# Side-chain preferences of a minibinder against a DUF2384 domain-containing protein

The target was a DUF2384 domain-containing protein from the Bacteroidota/Chlorobiota group.

Target sequence: MNYASWDLSTAAAKISKGLPLRILTDIQKRLELSNTELAEAISIPVRTLARRRNEKRLSPTESERAWRIARLIDRAAEVLGGEEKARKWMKGPNYALGNVSPIEMAKTEPGTEIVEQLLGQIEHGIPV

Starting binder sequence: MKTLKQKVKEEYDKVYNIMKKRGYTEKQYKFHAWNMAFQLAFKWGATDEELKALYEKVKKYAN

The two are predicted to dock like this:
């Protein structure tokens, strides 16, 4: 599923119902994350992540965090032209972001917006 | 087919000249030029070693 293609009303509705656990598996596989790294990326304790694997859906709060990461991965893959390129970009330190990684920046919604803007600059022209 | 070094140089020169026309300082021209080359190098399939070299160029002119 392409998470970046959801319009905001669709995303809000799906997040409010709780997203299926598959979104976590997708994120983990696409970025090649350990369980510890995945838990950190979506801001939940590792124990909570382990417990969720026995359930069908994430909470709405967890779903919103997971959706932020997943849509950035989708956008990065589209802009940079591939999954491996997106993975390297998402995980590596970046001076355009104050020397933190895009995945680190995406821990907050304002940080996610900064990463989205950077991807737009890469896609369409010169970053400022 | 252009090499990575050729693509980097072309992007660097493009951004440098644009920023120079906009009245930025010399350090700012270099930072923005290296930074854009670094970001696009991911798109161009640069190796980890090439990305590290570009990262160090950007770092030199950061702040």
């Amino acid at each position: 599923m392409n998470y970046a293609s959801w319009d905001l009303s669709t995303a809000a509705a799906k997040i409010s119902k709780g997203l299926p656990l598959r979104i976590l598996t997708d994120i983990q596989k696409r970025l090649e994350l350990s369980n510890t790294e995945l838990a950190e990326a979506i801001s939940i304790p590792v124990r909570t992540l382990a417990r969720r694997r026995n359930e069908k859906r994430l909470s709405p709060t967890e779903s919103e965090r997971a959706w932020r990461i997943a849509r950035l991965i989708d956008r990065a893959a589209e802009v940079l032209g591939g999954e491996e390129k997106a993975r390297k970009w998402m995980k590596g330190p970046n001076y355009a972001l104050g020397n933190v990684s895009p995945i680190e920046m995406a821990k907050t919604e304002p940080g996610t917006e900064i990463v989205e803007q950077l991807l737009g600059q890469i896609e369409h022209g010169i970053p400022v | 087919m252009k090499t990575l070094k050729q693509k980097v140089k072309e992007e660097y020169d493009k951004v440098y000249n644009i920023m120079k026309k906009r009245g930025y300082t010399e350090k700012q021209y270099k930072f923005h030029a290296w930074n854009m080359a670094f970001q696009l190098a991911f798109k161009w399939g640069a190796t980890d070693e090439e990305l590290k070299a570009l990262y160090e160029k950007v770092k030199k002119y950061a702040n």

All structures and outcomes described here were predicted computationally, and none was verified by experiment.

## The Tyr95 loop and the Trp89–Ile122 surface

Engineered into the starting binder, the Tyr55His mutation was predicted to preserve binding. On binder helix 3, Tyr55 had rested against target Pro93 and Tyr95 and hydrogen-bonded to Asn99. The smaller histidine ring kept the packing, added target Asn94 and bonded to the Tyr95 backbone instead, while binder Val58 lost touch with Tyr95. The exchange appeared even, and the starting binder remained the template, the best design so far and the basis for the next.

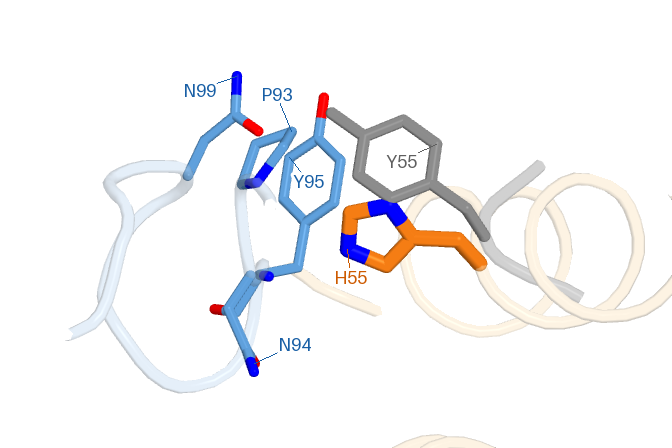
Tyr55His beside target Pro93, Asn94, Tyr95 and Asn99, with the old side chain in gray, the new one in orange and target residues in blue. In every panel, a dashed line is a polar contact in that particular model; the description keeps to bonds found in a majority of the models.

The Gln39Phe variant showed far poorer predicted binding. From binder helix 2, Gln39 had hydrogen-bonded to target Trp89 and Asn94 while lying against Leu118 and Ile122. With phenylalanine, the binder could not be placed reliably. A bulky ring unable to make those bonds probably suited the site poorly, despite its hydrophobic neighbors.

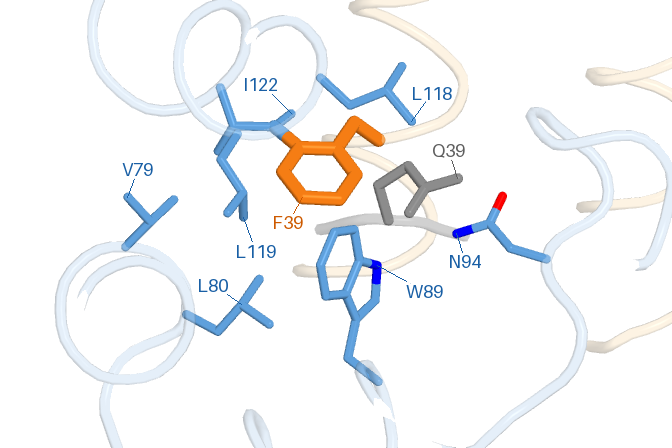
Gln39Phe among target residues including Trp89, Asn94, Leu118 and Ile122.

Leu40Lys + Tyr55His had the predicted outcome of stabilizing the complex, and this design became the template. On helix 2, Lys40 lay against target Ile122 as leucine had, since a lysine stem also offers a nonpolar surface. His55 again bonded to the target's Tyr95 backbone, and binder Val58 again lost its contact. Elsewhere, binder Arg22 gained a hydrogen bond to the backbone of target Pro127, and binder Met36 reached Ile126. Because Tyr55His alone had been neutral, the gain likely came from Lys40 or from the pairing.

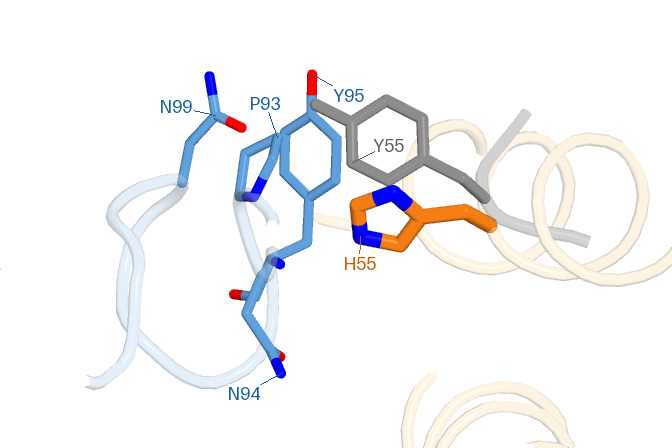
Tyr55His with target Pro93, Asn94, Tyr95 and Asn99.

## The target's C-terminal tail and the surrounding contacts

The modeled complex suggested that Arg22Gln + Asn35Gly loosened binding relative to the template. On binder helix 1, the shorter Gln22 lost arginine's bond to the backbone of target Pro127. On helix 2, Asn35 had only grazed the target, as did glycine, which tends to weaken helices. Binder Phe31 and Phe38 gained contact with target Tyr95, but binder Gln39 and Lys40 left Leu118 and Ile122. Either mutation could have caused this shift.

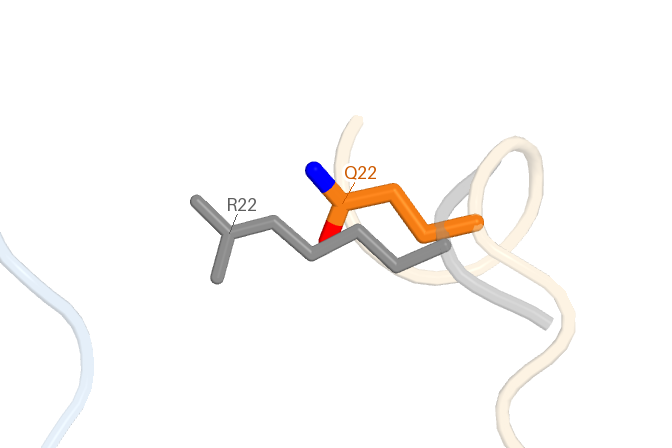
Arg22Gln, with the old binder superimposed on the new pose and no target residue near enough to draw.

Introduced into the current template, Gln39Phe was again predicted to loosen binding greatly. Glutamine's hydrogen bonds to target Trp89 and Asn94 were forfeited, and no dependable pose emerged. Lys40 and His55 evidently could not compensate.

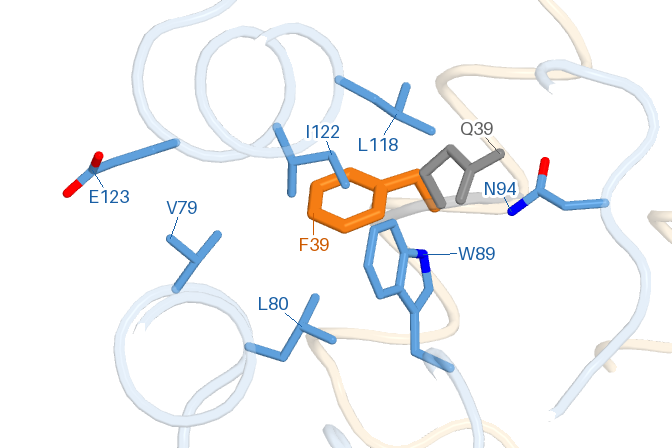
Gln39Phe overlaid on the earlier design's pose, near target Trp89, Asn94, Leu118 and Ile122.

The Lys59Phe + Ala62Val variant showed much poorer computed binding. Lys59, on helix 3, and Ala62, in the binder's terminal loop, had both flanked target Tyr95. Val62 stayed there, but Phe59 met Asn99 instead. Binder His55 moved its hydrogen bond from Tyr95 to Asn99, and binder Phe42 lost target Leu80. The added bulk may have displaced the binder, although the two mutations could not be separated.

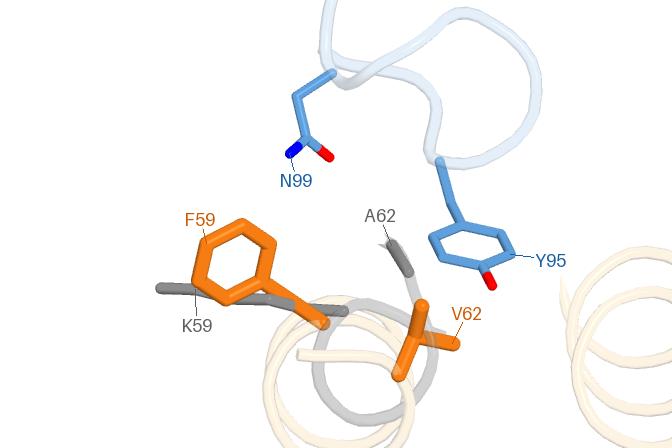
Lys59Phe + Ala62Val with target Tyr95 and Asn99.

For Lys43Tyr + Ala62His, the predicted outcome was a less stable complex. On helix 2, Tyr43 retained lysine's contact with target Leu80 and its backbone hydrogen bond to Lys85, and also touched Gly81. His62 remained against target Tyr95. With the old contacts intact, the interface did not explain the decline.

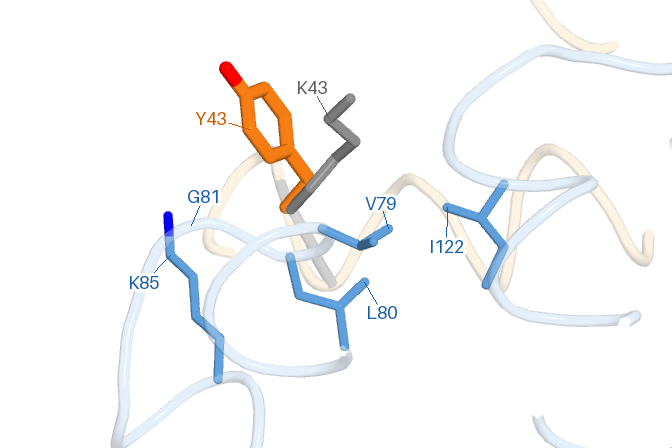
Lys43Tyr near target Val79, Leu80, Gly81, Lys85 and Ile122.

Modeling suggested that Arg22Leu + Met36Tyr loosened binding sharply, and it left the binder's position uncertain. In the template, Arg22 had bonded to the backbone of target Pro127, and Met36, on helix 2, had fitted against Gln121, Ile122 and Ile126. A leucine side chain cannot donate that bond, and a rigid tyrosine may have fitted less well than flexible methionine.

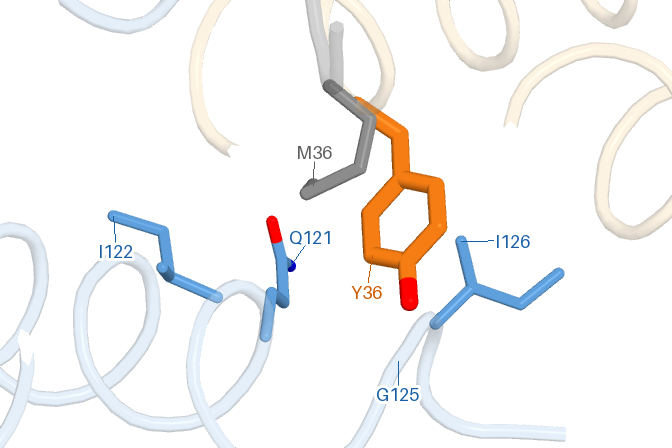
Met36Tyr beside target Gln121, Ile122, Gly125 and Ile126.

## The Lys88 face and the central hydrogen bonds

Built into the template, Asp48Ile + Ala62Leu was expected to weaken binding greatly, and it yielded no trustworthy pose. Asp48, on binder helix 3, had formed a salt bridge with target Lys88, which isoleucine cannot do. Leucine also enlarged the small residue beside target Tyr95. The lost charge pair was a plausible cause, but crowding at position 62 could have contributed.

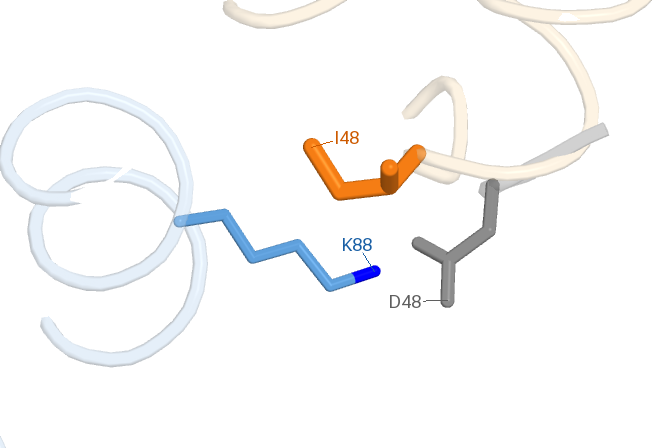
Asp48Ile overlaid on the earlier design's pose, with target Lys88.

The Gln39Asn + Ala41Ser variant showed better predicted binding and became the template. Asn39, one methylene shorter than glutamine, kept the hydrogen bonds to target Trp89 and Asn94 and the contacts with Leu118 and Ile122. Position 41, also on helix 2, had no persistent target contact before or after. Binder Phe31, Asn35 and His55 gained contacts with target Tyr95, Ala96 and Pro93, respectively, although His55 gave up Asn94 and its bond to the Tyr95 backbone. The shorter amide may have seated helix 2 more closely, but a role for Ser41 could not be excluded.

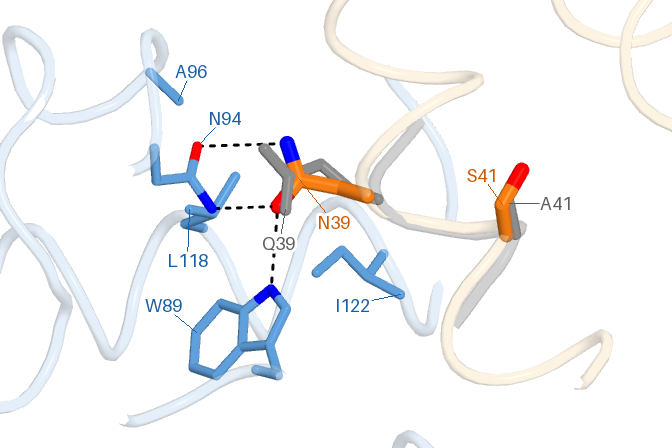
Gln39Asn + Ala41Ser with target Trp89, Asn94, Ala96, Leu118 and Ile122.

The computed outcome of Gly45Tyr + Lys59Glu was a strongly destabilized complex. Gly45, in the binder loop after helix 2, had scarcely reached target Lys85, whereas tyrosine lay against Lys85 and Lys88. Glu59 lost lysine's contact with target Tyr95, binder His55 left Pro93 and Tyr95, and binder Asp48 came near the like-charged target Glu84. The new contacts apparently did not offset this repulsion and the looser hold on the Tyr95 loop.

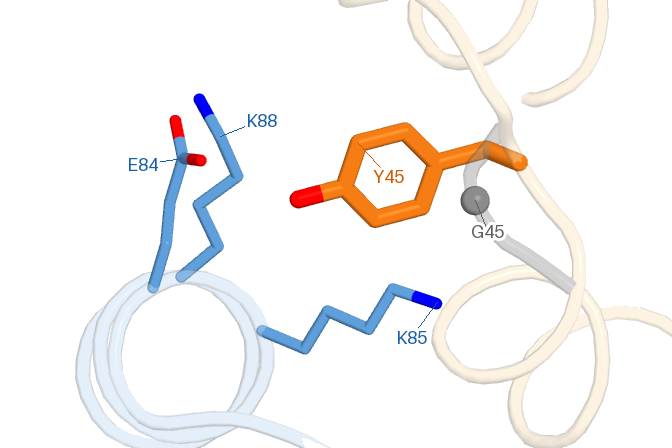
Gly45Tyr beside target Glu84, Lys85 and Lys88.

## Helices 1 and 2 along the target's loops

The modeled complex indicated that Ile18Tyr + Arg22Ile, both on binder helix 1, loosened binding considerably. Tyr18 preserved isoleucine's contact with target Val128, but Ile22 could not replace arginine's bond to the Pro127 backbone. Binder Asn39 also lost target Leu118, and binder His55 lost a hydrogen bond to Asn99. Like the glutamine and leucine designs, this suggested that position 22 needed a long hydrogen-bond donor, though it was never mutated alone.

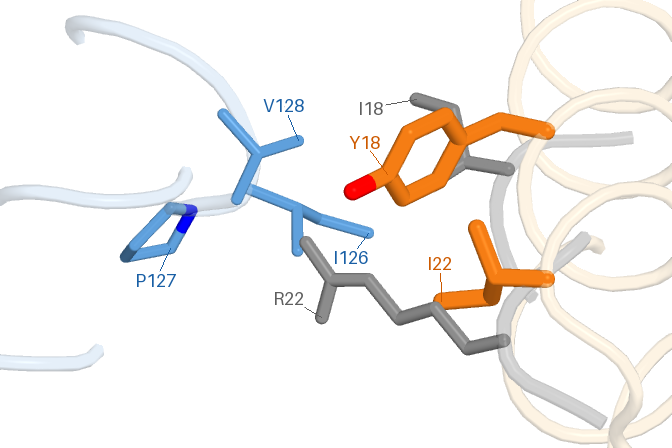
Ile18Tyr + Arg22Ile with target Ile126, Pro127 and Val128.

Engineered into the template, Phe31Tyr + Lys59Leu was predicted to loosen binding. On helix 2, Phe31 had leaned against target Tyr95, whereas Tyr31 hydrogen-bonded to its backbone. Leu59 maintained lysine's contact with Tyr95, while binder His55 lost its bond to target Asn99. Trading ring packing and an established bond for a new bond may have been unfavorable.

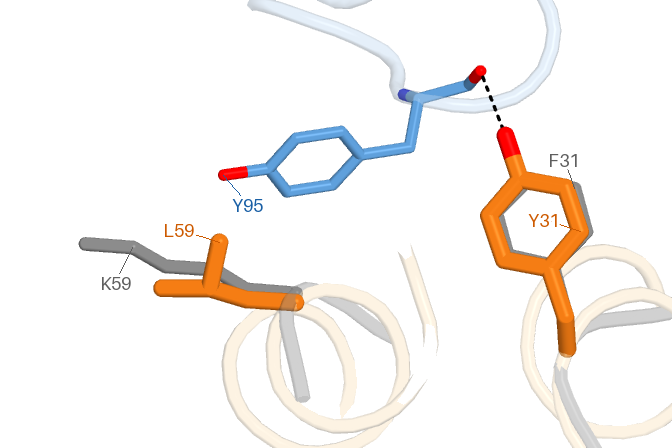
Phe31Tyr + Lys59Leu with target Tyr95.

The Asn39Trp variant showed far poorer predicted binding, with no credible placement on the target. Asparagine had bonded to target Trp89 and Asn94 beside Leu118 and Ile122. The indole was probably too large for this space and could not reproduce the amide's bonding. As with phenylalanine, a single aromatic substitution here was enough to disrupt the modeled complex.

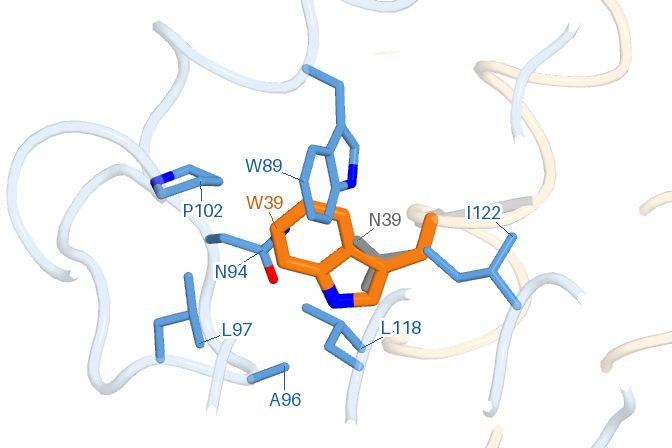
Asn39Trp overlaid on the earlier design's pose, among target residues including Trp89, Asn94, Leu118 and Ile122.

Tyr29Gln had the predicted outcome of stabilizing the complex, and it was carried forward into the template. Neither residue at this helix 2 position made lasting contact with the target, yet the contacts with the target's tail rearranged. Binder Lys14 gained a hydrogen bond to the Gly125 backbone, and binder Val15 and Ile18 moved from Ile126 and Val128 onto Pro127. Binder Met36 lost Ile122. The effect was presumably indirect, perhaps through the way helix 1 lay against helix 2.

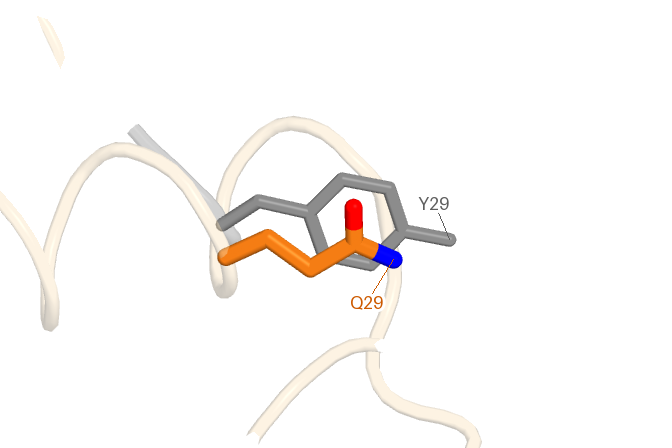
Tyr29Gln, with no target residue near enough to draw.

The modeled complex suggested that Asn35Leu + Met36Val left binding about the same, so the template was retained. Leu35 exchanged asparagine's hydrogen bond to the backbone of target Ala96 for packing against both Tyr95 and Ala96. The short Val36 only brushed target Ile126, where methionine had spanned Gln121, Gly125 and Ile126. Binder Lys14, Arg22 and His32 also lost contacts with the tail. Leucine's added nonpolar surface may have balanced these losses.

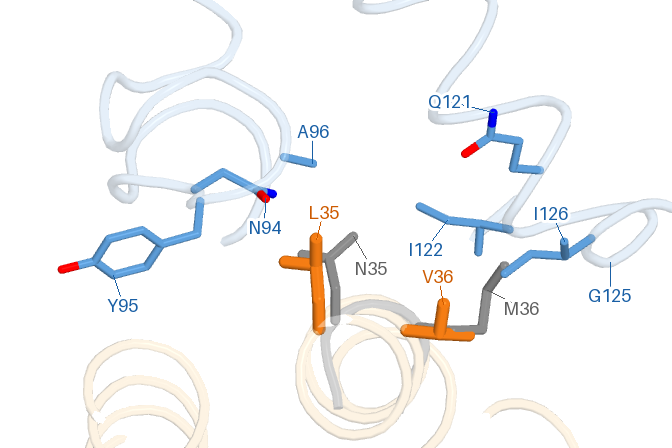
Asn35Leu + Met36Val near target Tyr95, Ala96, Gln121, Gly125 and Ile126.

Placed in the template, Lys40Met was predicted to preserve binding and was not adopted. Methionine kept lysine's contact with target Ile122 and added Gly125, while binder His32 lost Val128. The positive charge thus seemed dispensable, and what both residues offered over the original leucine may have been a long, unbranched chain.

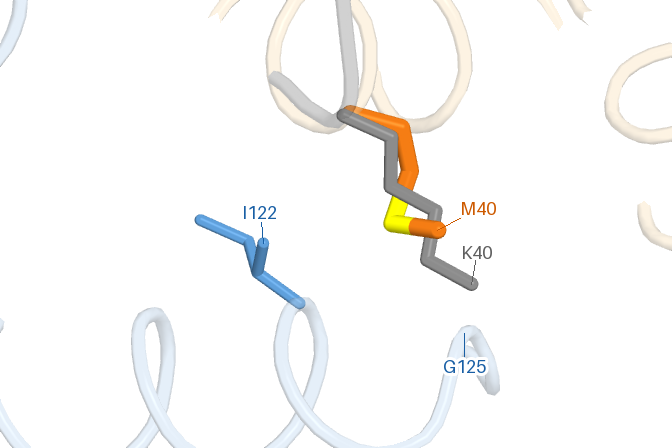
Lys40Met beside target Ile122 and Gly125.

## What the target favored

The best design carried Tyr29Gln + Gln39Asn + Leu40Lys + Ala41Ser + Tyr55His. Its interface was modeled with confidence, and it was predicted to bind far better than the starting binder.

Final binder sequence: MKTLKQKVKEEYDKVYNIMKKRGYTEKQQKFHAWNMAFNKSFKWGATDEELKALHEKVKKYAN

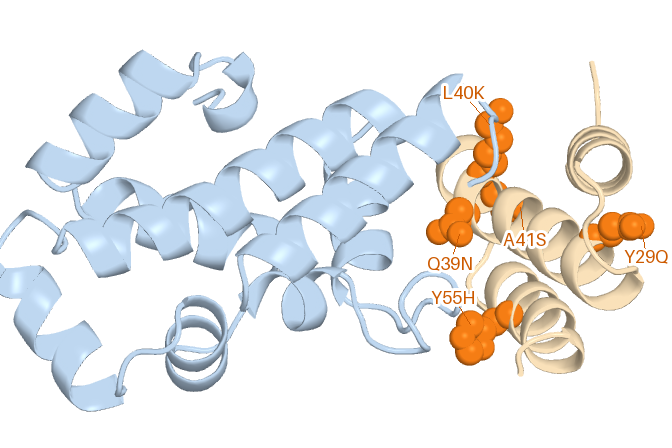
The final complex, with the target in pale blue, the binder in pale orange and side chains differing from the start as orange spheres.

The predictions most clearly favored a compact amide at binder position 39, bonding to target Trp89 and Asn94, and rejected phenylalanine and tryptophan there. Beside it, position 40 accepted lysine or methionine against target Ile122. Binder Phe42 and Lys43 covered target Leu80, and Asp48 supplied an acidic partner for Lys88.

Around target Tyr95, the preferred set was binder Phe31, Val58, Lys59, a small Ala62, and histidine or tyrosine at position 55. Along the target's tail, the models favored hydrophobic binder residues at 15, 18 and 19 against Pro127, with long donors at Lys14 and Arg22 reaching the backbone. Glutamine was preferred to tyrosine at position 29, even without direct contact.

The predictions argued against replacing Arg22, Asp48 or Lys59, and against enlarging Met36, Gly45 or Ala62. Those mutations were tested only in pairs, so each warning was less certain than the one against aromatic residues at position 39.